The target is a 4'-phosphopantetheinyl transferase superfamily protein from an Oscillospiraceae bacterium.

Target sequence: MIKYIFDIKDLSEADYKHYLENMADLRRKKVSRLKLKADKYRTVSGEMLVKQHFGEDSIIEIGEKGKPFLVNKKGEFSVSHSGSYVLLSVSDEKTGADIECIRPLRESLIKKICTPEEAVYVEASDEFDKNIRLLLIWTFKEAYFKYLGTGIGNFKSVSYFDESIKREKKVTESFVYHIIYSI

Starting minibinder sequence: LSDGFIIRRWKKEDKTFFRIRNPERNKEVHLVIWEGLYHVFTDDDKLRIFDRLEDALRFVERYLN

Predicted structure:
């Protein structure tokens, strides 16, 4: 498993134009419909990262469930972005990735996504660490469903404490991420 | 428990929380007494549940050392 993290502030306009012009027509059309420049830059940065890993001749299309895939190359990847950050995970087998900028989350999210034990885990910390724990659970579950490729699932149907689910996590001053690479 | 461990205790609603740290090993757990059970959350993202306090404390001692 290999990962890349990129800050869209480092995307040059020349690179933006290059990858936009060379992406698949349906993906380029989707980018043109985005209203925010940052959203355009996040999407094109994802294209760039995938092509830098798999080769510039890679053809990336969107599957029926919205997950991008390689048409002309072997390999699995997952792309996630939050704020200015773009995360790419690459694997020979399935992978799912999710990144979130550190921000205050509403306590109502606990009721939506947490099992009872996960809610206790979140409460077993001070206010700052409580928010980080909730972000860890959130990114874990998002990455898990991306790994499955099934779209939106029941967040309470998977436990953060399920030791059979192989993962990589990271907490920085700016973001939290999870990568799921085996179940 | 070992005398070198740092223990912080607090209560909220129907739960009693303990943060238990071994600063020499830089390891910690949270022990939560809730609904008659002893929940141990380790700093490597695992949960162990015990029905007796002495079993939970034995696990914590072993884990932190």
């Amino acid at each position: 498993m290999i990962k890349y993290i990129f800050d869209i502030k480092d995307l040059s306009e020349a690179d933006y134009k290059h990858y936009l012009e060379n992406m698949a027509d349906l993906r380029r059309k989707k980018v043109s419909r985005l209203k925010l420049k940052a959203d355009k830059y996040r999407t094109v940065s994802g294209e760039m990262l995938v092509k830098q890993h798999f080769g510039e001749d890679s053809i990336i299309e969107i599957g029926e469930k919205g997950k991008p895939f390689l048409v002309n190359k072997k390999g699995e990847f997952s792309v996630s972005h939050s704020g200015s950050y773009v995360l790419l995970s690459v694997s020979d087998e399935k992978t799912g990735a999710d990144i979130e900028c550190i921000r205050p989350l509403r306590e109502s999210l606990i009721k939506k996504i947490c099992t009872p034990e996960e809610a206790v885990y979140v409460e077993a910390s001070d206010e700052f660490d409580k928010n980080i724990r909730l972000l860890l659970i959130w990114t874990f579950k998002e990455a898990y469903f991306k790994y499955l490729g099934t779209g939106i699932g029941n967040f309470k149907s998977v436990s953060y404490f399920d030791e059979s689910i192989k993962r990589e996590k990271k907490v920085t001053e700016s973001f939290v991420y999870h990568i799921i690479y085996s179940i | 428990l070992s005398d070198g461990f740092i223990i912080r205790r607090w209560k909220k609603e129907d739960k009693t929380f303990f943060r238990i740290r071994n600063p020499e090993r830089n390891k910690e757990v949270h022990l939560v007494i809730w609904e008659g059970l002893y929940h141990v959350f380790t700093d490597d993202d695992k949960l162990r549940i015990f029905d007796r306090l002495e079993d939970a404390l034995r696990f914590v001692e072993r884990y932190l050392n």

Nothing here is measured: the structures and outcomes alike are computed predictions.

Would Asp44Gln, Asp45Gly and Asp51Pro make the binder better? Probably, yes, and this variant becomes the baseline, the design on which further substitutions are made. Binder loop position 44, previously without a steady contact, gains a backbone hydrogen bond to target Lys169. In strand 5, Asp45 rests on target Tyr160 and forms a salt bridge with Lys169, whereas glycine only grazes that area. Loop position 51 stays off the interface, and binder Trp34 gains contact with target Glu117. Glycine's flexibility may allow the new hydrogen bond, but no single substitution can be credited.

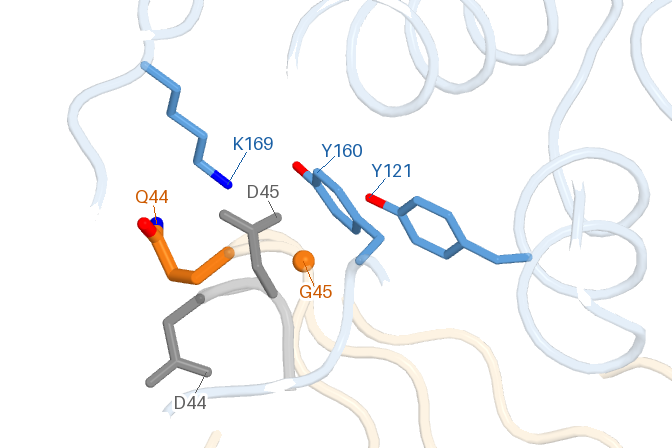
Asp45Gly and Asp44Gln near target Tyr121, Tyr160 and Lys169, with old side chains gray, new ones orange and target residues blue. The close-ups each come from a single predicted structure, whose polar contacts are dashed; the description keeps to bonds found in a majority of the models.

Would you expect Lys11Glu, Lys12Ser and His30Asp to help this binder engage the target? No, predicted engagement seems unaffected, so the baseline stays. In binder strand 1, position 11 makes no steady contact either way, while Ser12 gives up a salt bridge to target Glu123, which binder Lys15 picks up. In strand 3, Asp30 still sits against target Ala124 but trades histidine's hydrogen bonds, to the Ala124 backbone and Arg133, for a salt bridge with Arg133. Binder Arg19 now lies near that same positive residue, so gains and losses may cancel.

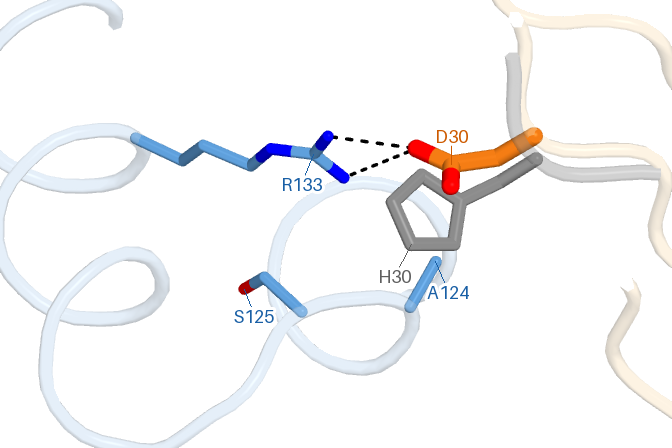
His30Asp beside target Ala124, Ser125 and Arg133.

Does the binder bind the target better with His30Asp alone? No, it is predicted to bind worse, and the variant is set aside. Again a salt bridge to target Arg133 replaces histidine's hydrogen bonds, and binder Arg19 ends up close to Arg133. The new ion pair apparently fails to repay the lost bonds and the repulsion between arginines.

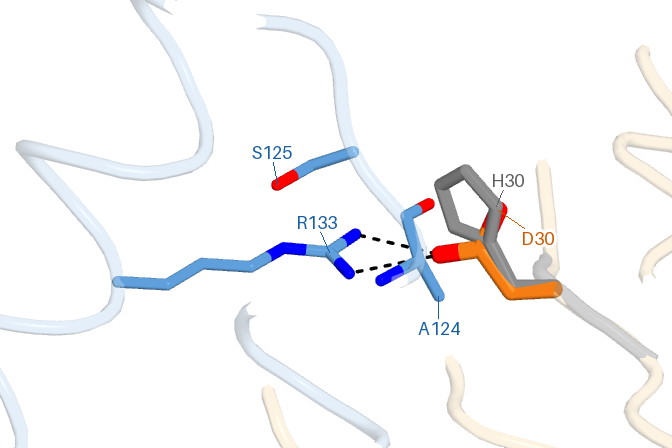
His30Asp with target Ala124, Ser125 and Arg133.

In deciding which designs to keep, should we expect the Arg19Lys, His30Asp and Leu37Lys variant to bind worse than the baseline? No, it is predicted to bind better, and all three substitutions are carried forward. Binder Asp30 again meets target Ala124 and Arg133. In strand 2, Lys19 lies near Arg133, where the baseline's arginine has no steady contact, and position 37 in strand 4 stays clear of the target. Since His30Asp alone fares worse, one or both companions make the difference. Lysine may be easier to accommodate beside Arg133, though the contacts do not settle this.

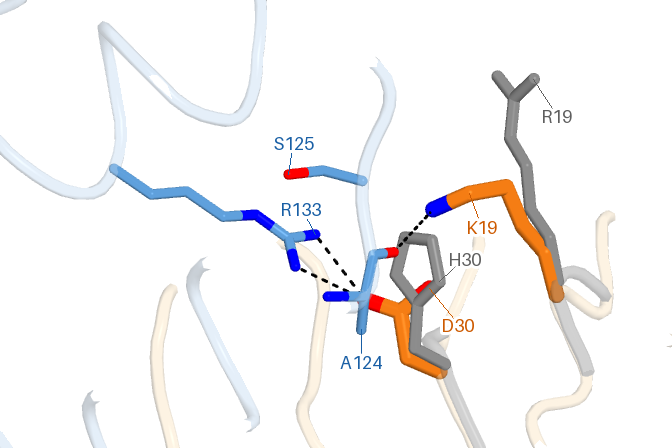
His30Asp and Arg19Lys near target Ala124, Ser125 and Arg133.

Do Trp34Phe, Phe41Tyr and Leu47Val strengthen binding to the target? No, predicted binding gets far weaker, and the baseline stands. These binder residues, in strands 3, 4 and 5, cover a largely hydrophobic target patch: Trp34 lies on Pro116 and Val120, Phe41 on Val120, Tyr121 and Phe161, and Leu47 on Glu117 and Phe161. The variant cannot be placed reliably on the target. Shrinking two side chains and adding a hydroxyl to the third plausibly spoils the fit, though their separate effects are unknown.

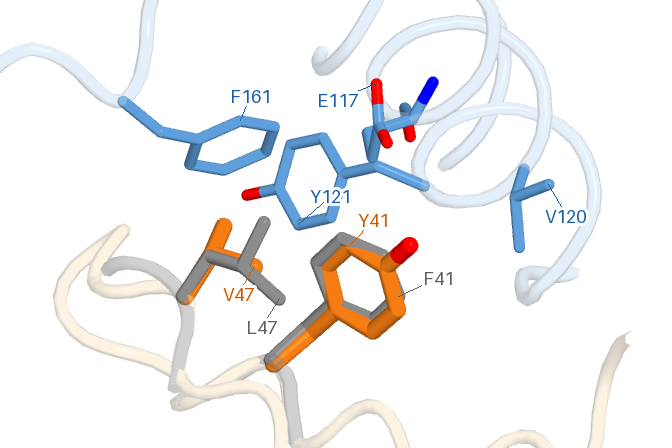
Phe41Tyr and Leu47Val, laid onto the baseline's pose, with target Glu117, Val120, Tyr121 and Phe161.

Would Lys15Ile, Phe17Val and Leu47Gln make the binder better? Probably not; it looks worse and is not kept. In binder strand 2, position 15 shifts from target Val120 to Glu123 and Ala124, while Val17 keeps Ala124 but loses phenylalanine's reach to Glu123. Gln47 has leucine's partners, but puts a polar amide against target Phe161. Binder Trp10 and Asp30 also slip off target Ala124, and binder Val32 off Val120, suggesting a looser fit across the sheet.

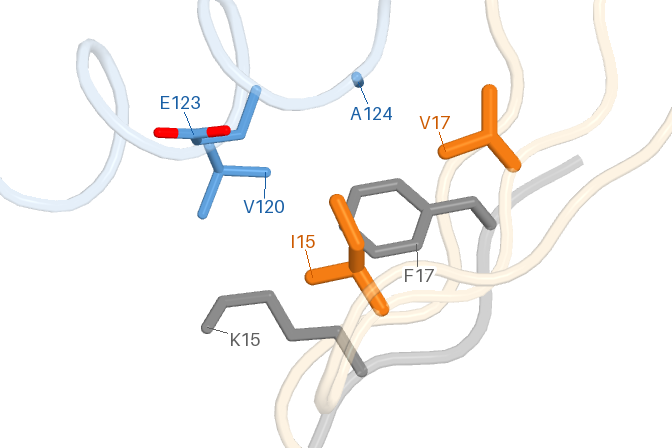
Lys15Ile and Phe17Val beside target Val120, Glu123 and Ala124.

Would you expect Phe17His, His39Arg and Lys46Pro to help this binder engage the target? No, they are predicted to hinder engagement severely, and are dropped. In the baseline, binder Phe17 rests on target Glu123 and Ala124, Lys46 leans on target Glu163, and His39 in strand 4 has no steady partner. The variant has no trustworthy bound arrangement. Proline could disrupt strand 5, and a more polar ring or an added charge could also hurt.

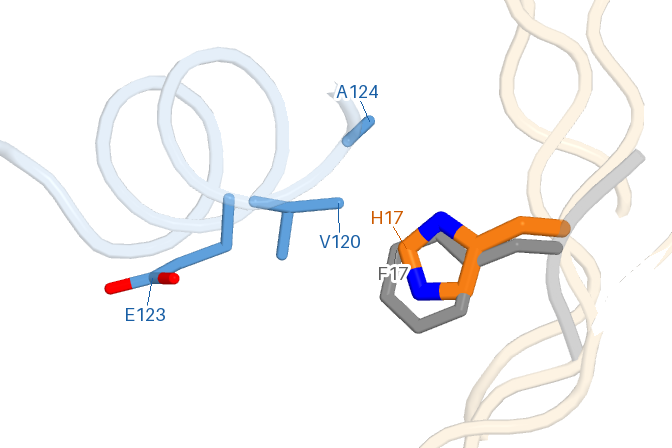
Phe17His with target Val120, Glu123 and Ala124.

Does the binder bind the target better with Lys19Arg, Phe41Leu and Lys46Glu? No, modelled binding is far worse, so the baseline is unchanged. The new contacts are too uncertain to read, but each substitution has a possible cost. Leu41 removes the binder's ring from target Val120, Tyr121 and Phe161, Glu46 puts a negative charge where lysine touches target Glu163, and Arg19 restores an arginine near target Arg133.

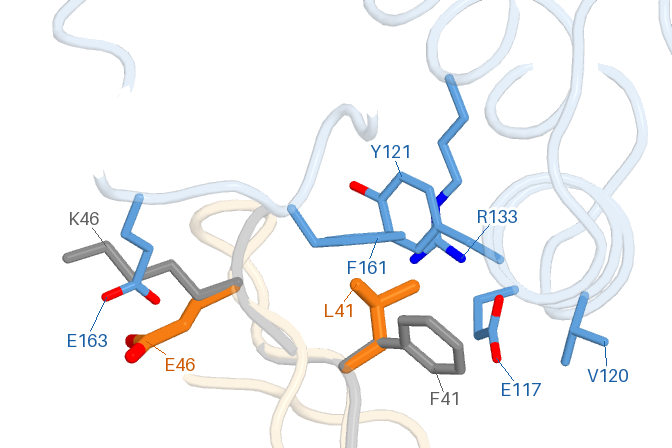
Phe41Leu and Lys46Glu, laid onto the baseline's pose, with target Glu117, Val120, Tyr121, Arg133, Phe161 and Glu163.

Should the Phe17Leu variant bind the target worse than the baseline? Yes, it is predicted to be worse, so phenylalanine stays. Binder Leu17 still touches target Ala124 but no longer lies against Glu123, just as with valine earlier. Hydrophobicity alone seems insufficient at this strand 2 position, where a broad, nonpolar ring can span both target residues.

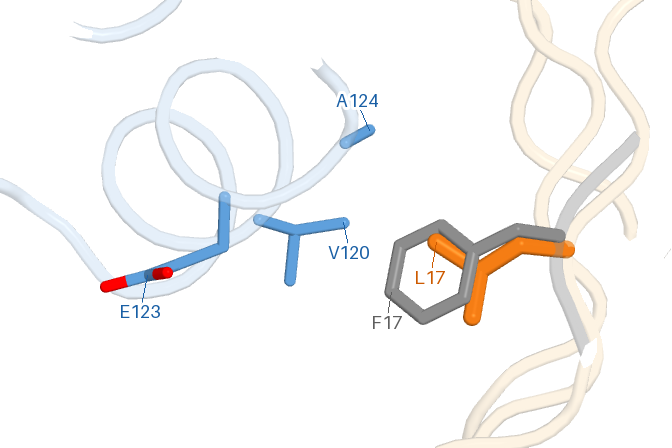
Phe17Leu beside target Val120, Glu123 and Ala124.

Do Lys19Asn, Asp30Glu and Arg48Lys strengthen binding to the target? No, computed binding becomes much weaker, and none is kept. Binder Asn19 removes the positive charge near target Arg133, and Glu30 retains aspartate's contacts with Ala124 and Arg133. In strand 5, Lys48 loses arginine's salt bridge to target Glu163. That is the most visible loss, perhaps reflecting lysine's shorter reach, but the other substitutions may share the blame.

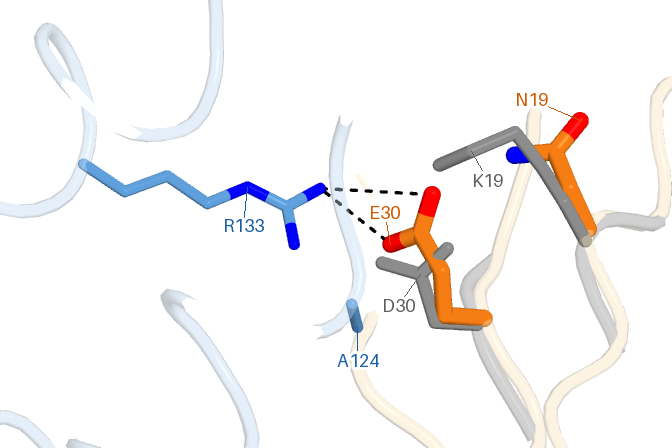
Asp30Glu and Lys19Asn near target Ala124 and Arg133.

Would His39Leu make the binder better? Probably, yes, and it joins the baseline. Histidine at this strand 4 position makes no steady contact, whereas leucine brushes target Glu117 and Val120. The substitution comes alone, so the gain belongs to it. A nonpolar side chain may suit the rim of the hydrophobic patch, although such light contact is only a partial explanation.

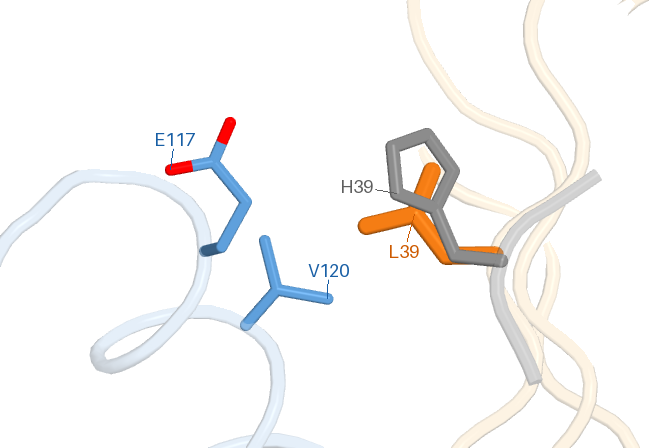
His39Leu beside target Glu117 and Val120.

Would you expect Lys12Ser to help this binder engage the target? No, modelled engagement seems unaffected, and lysine stays. In this baseline, binder Lys12 has no steady partner, while serine forms a hydrogen bond to target Glu123. Such a bond may gain little because both groups could otherwise bond to water.

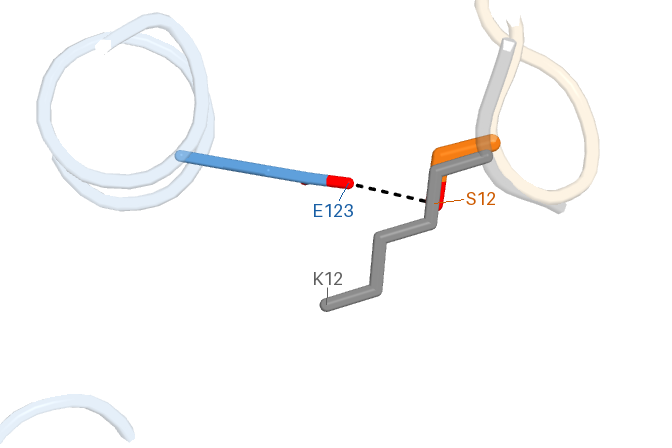
Lys12Ser beside target Glu123.

Does the binder bind the target better with Lys15Glu? No, it is predicted to bind far worse, and the substitution is discarded. Binder Lys15 lays its chain on target Val120 and forms a salt bridge with Glu123. With glutamate, no dependable complex emerges. The likely reason is that reversing the charge turns attraction into repulsion on an acidic stretch of the target.

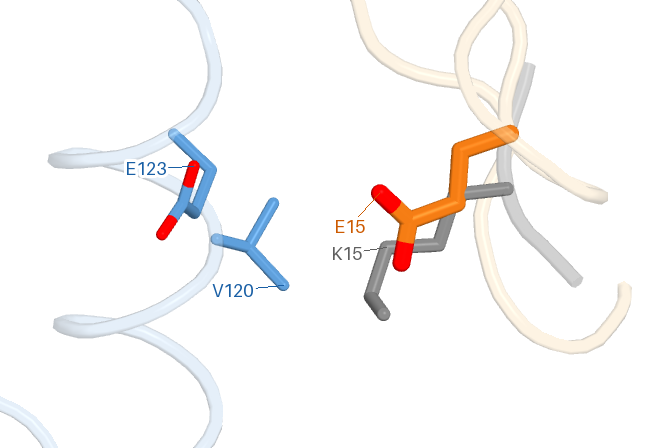
Lys15Glu with target Val120 and Glu123.

When choosing what to keep, should we expect the Arg8Asn, Val32Ile and Gly45Trp variant to bind worse than the baseline? Yes, far worse by prediction, so it is left behind. Binder position 8 in strand 1 stays off the interface, and Ile32 in strand 3 meets target Val120 as valine does. Trp45 presses on target Tyr160, Arg167 and Lys169, in an area glycine only skims. The added contacts do not explain the decline, though extra bulk at 32 or 45, or the loss of glycine's flexibility, might.

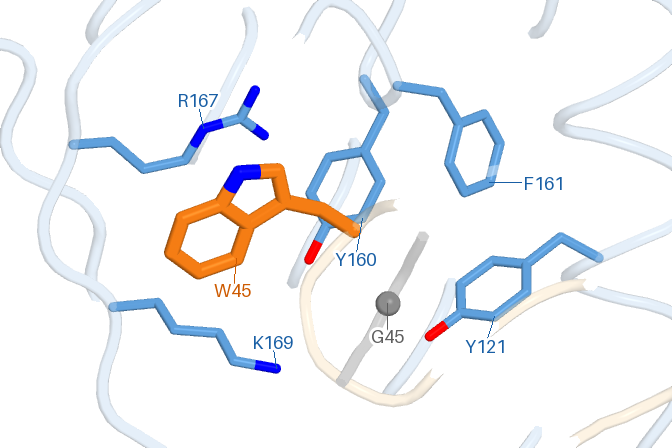
Gly45Trp among target Tyr121, Tyr160, Phe161, Arg167 and Lys169.

Do Ile6Leu, Lys11Glu and Lys12Ser strengthen binding to the target? No, predicted binding stays about the same, and the baseline holds. Binder loop position 6 and strand position 11 have no steady contact before or after, and Ser12 comes just within reach of target Glu123. These side chains appear to contribute little.

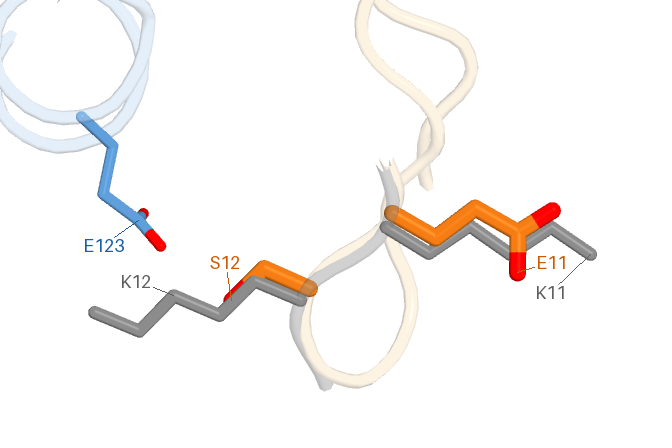
Lys12Ser and Lys11Glu with target Glu123.

Would Lys11Glu, Glu35Lys and Glu54Ser make the binder better? Probably not; it looks unchanged, and they are not adopted. The positions lie in the binder's first strand, a loop and its helix, respectively, and none holds a target contact in either form. That may be why altering their charges matters so little.

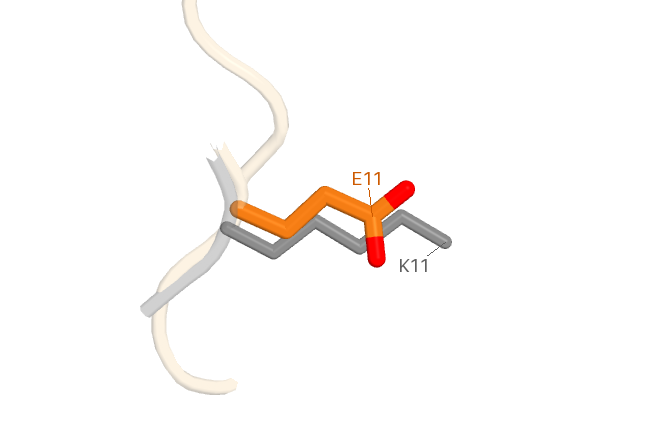
Lys11Glu, with no target residue close enough to be drawn.

The best design overall is the His39Leu variant, which also carries Arg19Lys, His30Asp, Leu37Lys, Asp44Gln, Asp45Gly and Asp51Pro. It is predicted to bind far better than the starting design, and its interface is modelled with confidence.

Final sequence: LSDGFIIRRWKKEDKTFFKIRNPERNKEVDLVIWEGKYLVFTDQGKLRIFPRLEDALRFVERYLN

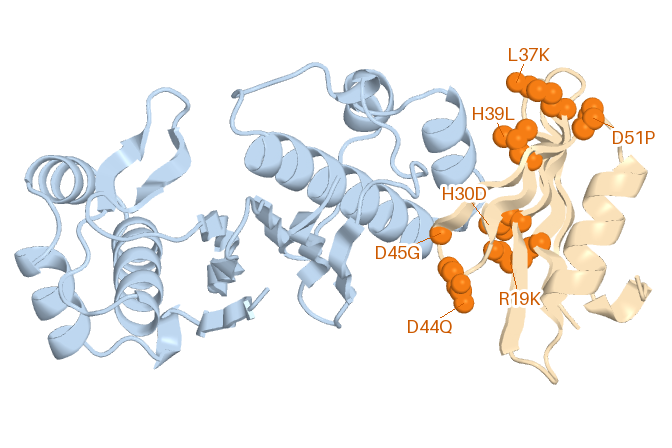
The whole final complex, with the target pale blue, the binder pale orange and side chains that differ from the start as orange spheres.

The predictions favor a binder sheet that lays nonpolar side chains over target Pro116, Val120, Tyr121, Ala124 and Phe161. That means aromatic rings at binder positions 10, 17, 34 and 41, and aliphatic chains at 32, 39 and 47. Single substitutions support Phe17 and Leu39, while the others rest on contacts or combined changes.

Around this patch, they favor complementary charges: binder Lys15 for target Glu123, Arg48 and Lys46 for target Glu163, and Asp30 for target Arg133, though Asp30 appears in an improvement only alongside Lys19 and Lys37. Binder Gln44, Gly45 and Pro51 are likewise favored as a group. The predictions argue against a negative charge at 15 or a smaller aliphatic residue at 17 and, less directly, against shrinking the central hydrophobic residues or making them polar, replacing Lys46 or Arg48, and adding bulk at 32 and 45.